Nanobody design against a Hypocreomycetidae rhodanese domain

This site asks one binder to satisfy two kinds of chemistry: a helix that carries acidic side chains, and a neighbouring strand that offers nonpolar side chains and backbone hydrogen-bonding groups. The target is a rhodanese domain-containing protein from Hypocreomycetidae, and the binder is a nanobody. All structures and effects on binding here are computed predictions, not laboratory measurements.

Target sequence: MMKEDESVAGKDYLLIDLRRTDHQGGTIRGSINLPAQSLYPALPTVYNMIKAAGIRRVIWYCSSSRGRGTRAACWFSDYLEEKGDTSTQSLILLDGIKGWAKGGAEYVECIDDYDHAYWESQ

Starting nanobody: QVQLVESGGGLVQAGGSLRLSCAASRRGYDVYEMAWFRQAPGKEREFVAKIRWRSGSTTYGDSVKGRFTISRDNAEYLVYLQMDSLKPEDTAVYYCAAGRQVVYLGRLIEFQYWGQGTQVTVSS

Modelled complex:
Amino acid sequence: MMKEDESVAGKDYLLIDLRRTDHQGGTIRGSINLPAQSLYPALPTVYNMIKAAGIRRVIWYCSSSRGRGTRAACWFSDYLEEKGDTSTQSLILLDGIKGWAKGGAEYVECIDDYDHAYWESQ
Amino acid sequence: QVQLVESGGGLVQAGGSLRLSCAASRRGYDVYEMAWFRQAPGKEREFVAKIRWRSGSTTYGDSVKGRFTISRDNAEYLVYLQMDSLKPEDTAVYYCAAGRQVVYLGRLIEFQYWGQGTQVTVSS
């Protein structure tokens, strides 16, 4: 879905980077950075934005997506349920940016400000 | 690792009812919902119903809404699909799934754990 030629961040999906002080190594192209610590009060605004834009898929990630990514996806799923919205998906990017950076050249090329030394040391 | 085993499939006449069961070997830490999918010969796999494990909230595919009911038994790690007013078009292999939908390397993965399926055949 994200690698398809016609799939555009901000139009077909919203990609949210939850990192704050640990956002080393670059960012996946098309990400908006919304640190997890400030996310919960912003969920209604995120919802209003994606509905106005006709976006039906929101994808959350952090470094590995085992903590913050999972929590954010669950918070937004709860919000969708409260609103009665069944058309919008709250999705976790499995293994986060770490998984993406290890996916090979075609994935690395989609990391803005890619830091080769950082990822080689990981 | 979560293993899923479906049961309750069989042959039933149109207009009849059938109840499918899915037993999970344990509740995995990554299981937030359980779902039923189905696949008829020559067709793509179709979402049928899902239930959020903690809240019990349910979602149904358009083709089964009002006729099928998903439910759960938390104590036994069981999920049921009650199928009423069955039609020949409901003939398919029904699969139980567990986990949650994720994106991996830009690709949507529906669920992490899947059963082997149980056949439901609805005769006219």

Numbering is sequential along each chain, with no antibody scheme. At the start, the binder's CDR1 and CDR2 face the target helix bearing C74, D78 and E81, while CDR3 pairs its backbone with the target's I92 and L94. Each design modifies the running best, initially the starting nanobody, and changes always name binder residues.

With L105G in CDR3, predicted binding is greatly reduced. The leucine rests against the target's Y107 and hydrogen-bonds to it through the backbone, whereas the variant cannot be placed reliably. Glycine probably costs both nonpolar contact and loop stiffness.

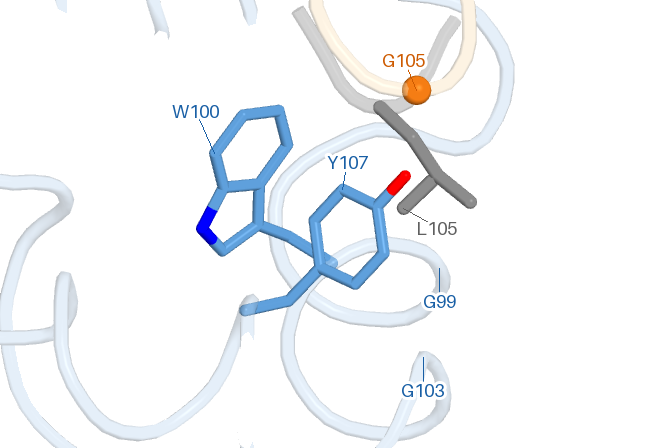
L105G near the target's G99, W100, G103 and Y107, with the old side chain gray, the new one orange and target residues blue. Only one of the repeated predictions is pictured each time, with dashes for its possible hydrogen bonds; the description keeps to bonds found in a majority of the models.

Q101P in CDR3 is favored by the calculation and becomes the running best. A hydrogen bond to the target's Q89 gives way to contact between the proline ring and the target's L91, and the binder's Y29 settles against the helix. Proline may suit this spot by being both nonpolar and rigid.

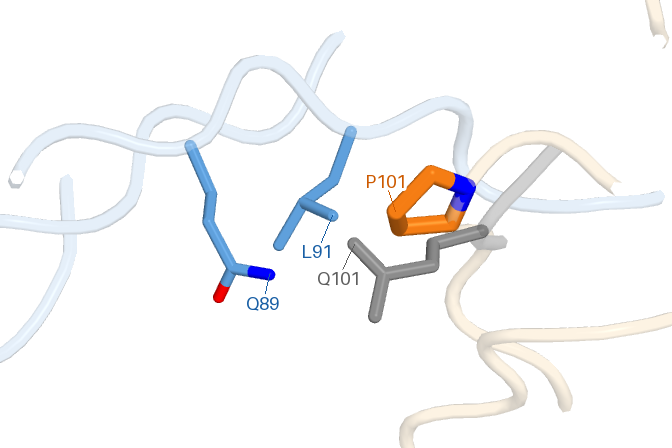
Q101P beside the target's Q89 and L91.

R100P, next door, leaves predicted binding essentially unchanged and is not kept. Arginine's hydrogen bond to the target's S77 is traded for nonpolar contact with the target's I92, apparently an even exchange.

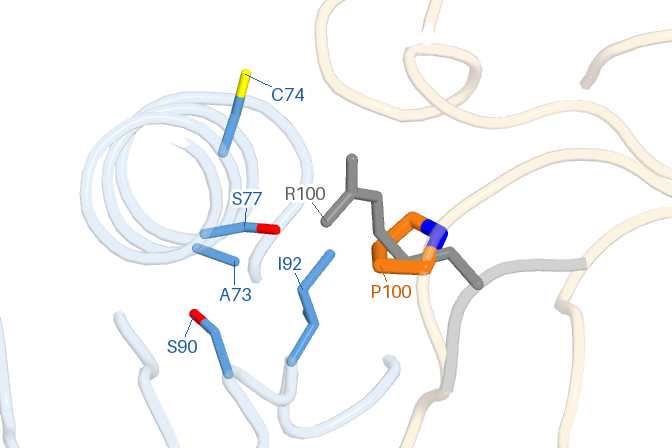
R100P near the target's C74, S77 and I92.

G106N with R107S, both in CDR3, scores about level with the running best and is set aside. Asparagine adds hydrogen bonds along the target's N-terminus, out to E4, and serine gives up only a glancing contact with its M1. The binder's V102 and L105 each lose an interaction, which may offset the gains.

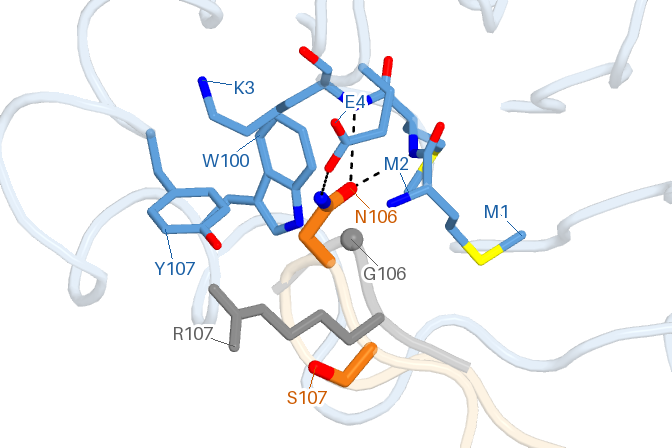
G106N and R107S with the target's M1, M2, K3 and E4.

For L108I in CDR3, predicted binding is again much the same, so leucine stays. Isoleucine still touches the target's L91 and also reaches its M1 and R57. Either branched nonpolar side chain seems to serve.

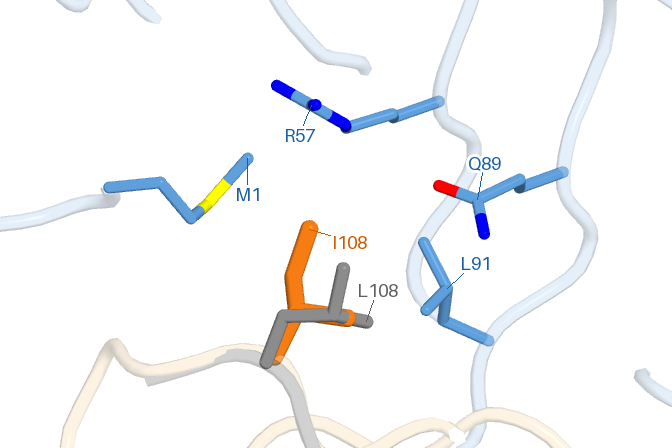
L108I beside the target's M1, R57 and L91.

The combination of R52N in CDR2 with R100Q and P101G is inferior by the score. Asparagine reduces a salt bridge with the target's E81 to a neutral hydrogen bond. Glutamine keeps the bond to the target's S77, and glycine bonds to the target's I92 backbone but loses contact with L91. The lost charge or the lost ring could be responsible.

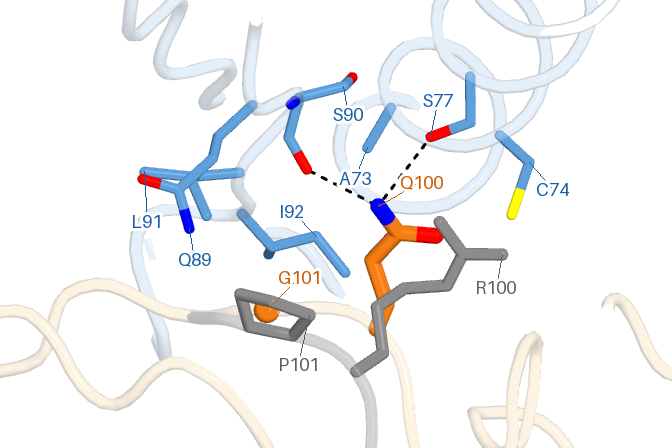
R100Q and P101G near the target's S77, S90, L91 and I92.

Y32R in CDR1 together with G106E reduces predicted binding. The new arginine forms salt bridges with the target's D78 and E81, and the glutamate lies along the target's N-terminus. However, the binder's R52 loses its own bridge to E81, so the arginines may be competing for one acid.

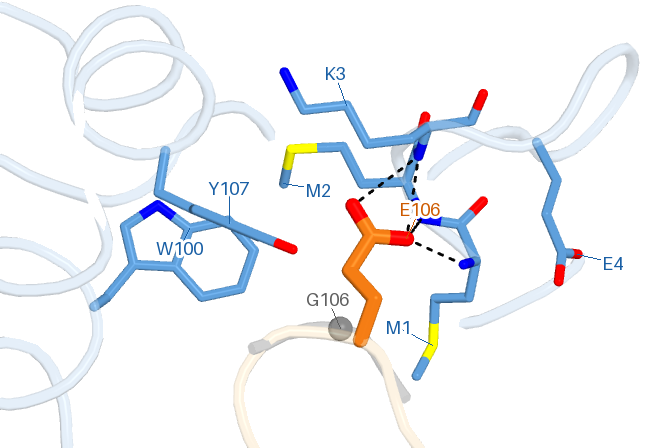
G106E with the target's M1, M2, K3 and W100.

The calculation disfavors R52D, R100F and P101Q as a set. Glutamine keeps contact with the target's L91, but neither aspartate nor phenylalanine finds a steady partner. Aspartate puts a negative charge where arginine pairs with the target's E81, a plausible but unisolated cause.

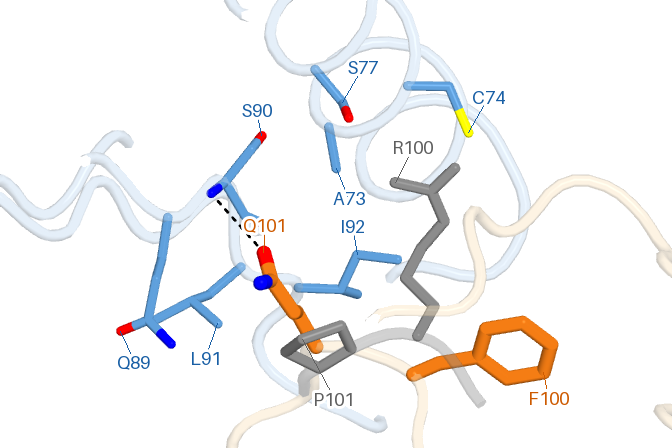
P101Q and R100F near the target's S77, S90, L91 and I92.

Y104P with L105Y, in CDR3, is far inferior by the score. The old residues lie against the target's L94 and Y107 respectively, while the variant has no dependable pose to read contacts from. Proline lacks a backbone NH and restricts the chain, so it may distort the loop beside the strand pairing.

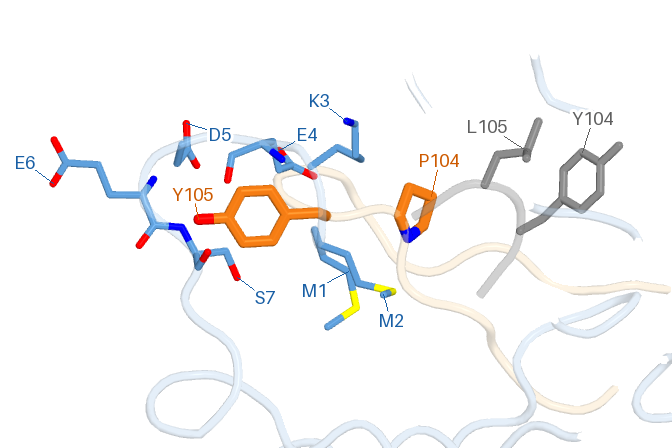
Y104P and L105Y laid onto the earlier design's pose, with the target's M1 through S7.

Pairing S57T in CDR2 with R100P improves predicted binding, and both are carried forward. Serine only grazes the target's T86, whereas threonine hydrogen-bonds to its E81. Proline exchanges the bond to the target's S77 for contact with C74 and I92, and the pose shifts, bringing the binder's Y29 to the target's R71 and W75. Since R100P alone makes no difference, the gain appears to need threonine, by itself or with the proline.

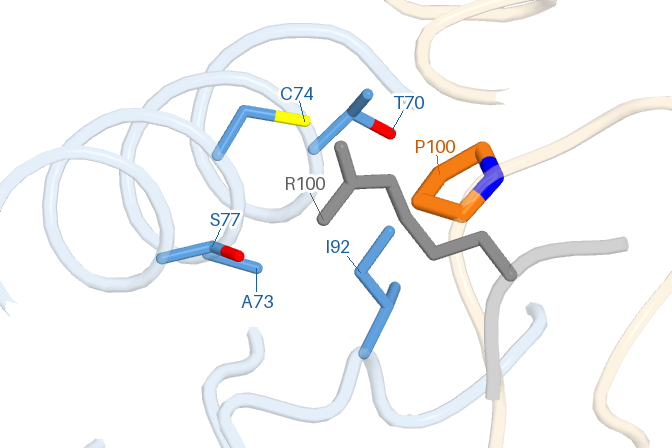
R100P near the target's A73, C74, S77 and I92.

Y29D in CDR1 lowers predicted binding. Tyrosine covers the target's T70, R71 and C74 and hydrogen-bonds to W75, but aspartate merely brushes T70. The binder's Y32 also loses its bonds to the target's S77 and D78. A short, charged side chain seems unable to cover this stretch of helix.

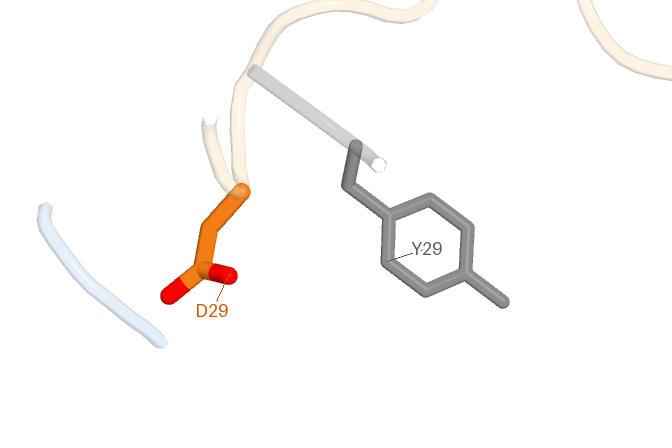
Y29D, with the old binder laid onto the new pose and no target residue close enough to draw.

Y29G, Y32R and Y104W together are strongly disfavored by the calculation. Glycine all but abandons the helix, and arginine replaces tyrosine's hydrogen bonds to the target's S77 and D78 with a salt bridge to D78. Tryptophan retains the target's L94 and adds D95. Removing both CDR1 rings is a likely cost.

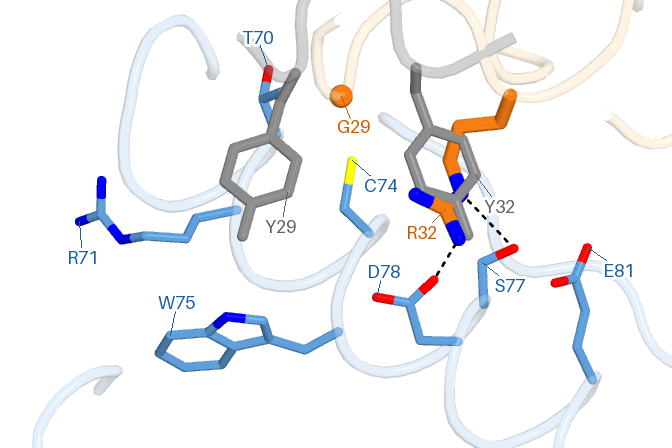
Y32R and Y29G near the target's T70, R71, C74, W75 and D78.

Predicted binding drops sharply with Y29N, P100F and P101L. Phenylalanine and leucine preserve the prolines' contacts with the target's C74, L91 and I92, but asparagine hardly reaches the helix, and the binder's Y32 again loses its hydrogen bonds. This resembles Y29D, and a more flexible CDR3 may add to the penalty.

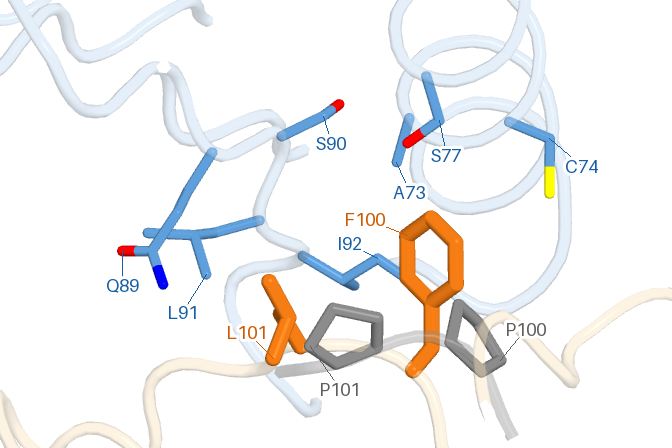
P100F and P101L near the target's C74, Q89, L91 and I92.

T57R combined with P101Q is inferior by the score. Arginine bonds to the backbone of the target's E81 without forming a salt bridge. Glutamine regains the bond to the target's Q89 but leaves L91, and the binder's Y29 loses the target's C74 and W75. This largely mirrors Q101P in reverse, though T57R may contribute.

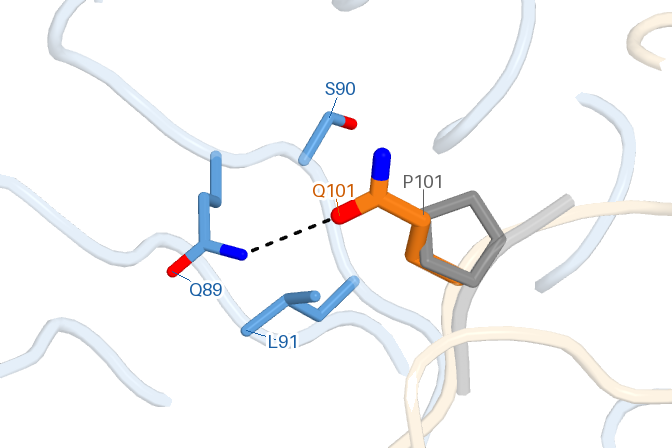
P101Q beside the target's Q89, S90 and L91.

With Y29W, Y104Q and L105Y, predicted binding is improved, and this design becomes the running best. Tryptophan spans the target's T70, R71, C74 and W75, replacing the hydrogen bond to W75 with nonpolar contact. Glutamine still touches the target's L94. Tyrosine keeps the target's Y107, adds G103 and bonds to the G99 backbone. The credit cannot be divided, but tyrosine is evidently tolerated at 105, pointing to proline as the trouble in the Y104P pair.

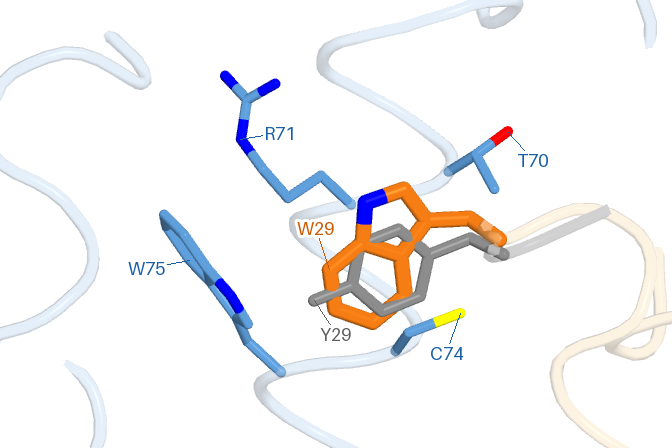
Y29W beside the target's T70, R71, C74 and W75.

R54K with T57W, both in CDR2, greatly reduces predicted binding. Lysine preserves arginine's salt bridge to the target's D78, while tryptophan leans on the target's E81 without threonine's hydrogen bond. The binder's W29 also comes away from the target's T70, R71 and C74, suggesting that the added bulk disturbs the fit along the helix.

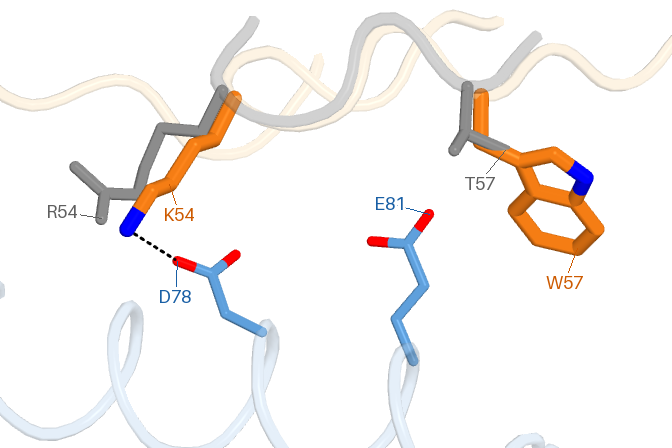
R54K and T57W beside the target's D78 and E81.

The best design overall carries Y29W, S57T, R100P, Q101P, Y104Q and L105Y. It is far superior to the start by the score, and its interface is predicted with confidence.

Final nanobody: QVQLVESGGGLVQAGGSLRLSCAASRRGWDVYEMAWFRQAPGKEREFVAKIRWRSGTTTYGDSVKGRFTISRDNAEYLVYLQMDSLKPEDTAVYYCAAGPPVVQYGRLIEFQYWGQGTQVTVSS

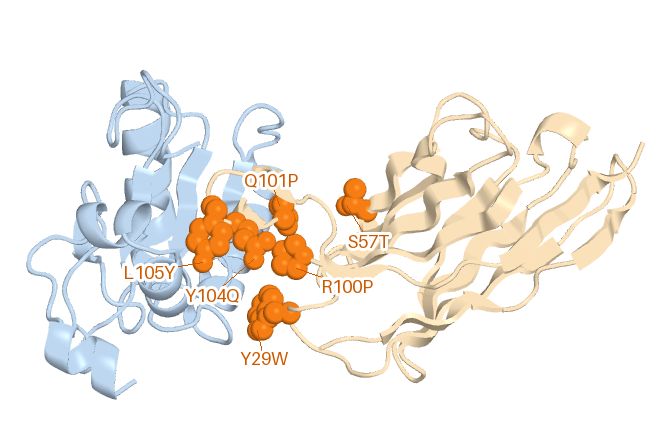
The final complex, with the target pale blue, the binder pale orange and side chains that differ from the start as orange spheres.

Along the target's helix, the predictions favor a large aromatic at binder position 29, over T70 to W75, and tyrosine at 32. The target's D78 and E81 are best met by the binder's R52 and R54 and the small hydroxyl side chains at 55 and 57. Along the strand, they favor proline at binder position 101, accept it at 100, and retain V102 and V103, with backbone pairing to the target's I92 and L94. Position 105 appears to need a sizeable leucine or tyrosine against the target's Y107, while 104 accepts tyrosine or glutamine and 108 leucine or isoleucine.

The clearest changes to avoid are glycine at 105 and aspartate at 29. Other small residues at 29, arginine at 32, loss of R52, bulk at 57 and proline at 104 are disfavored too, but only on the evidence of combined changes. Extra contacts with the target's N-terminus bring no predicted gain in these designs.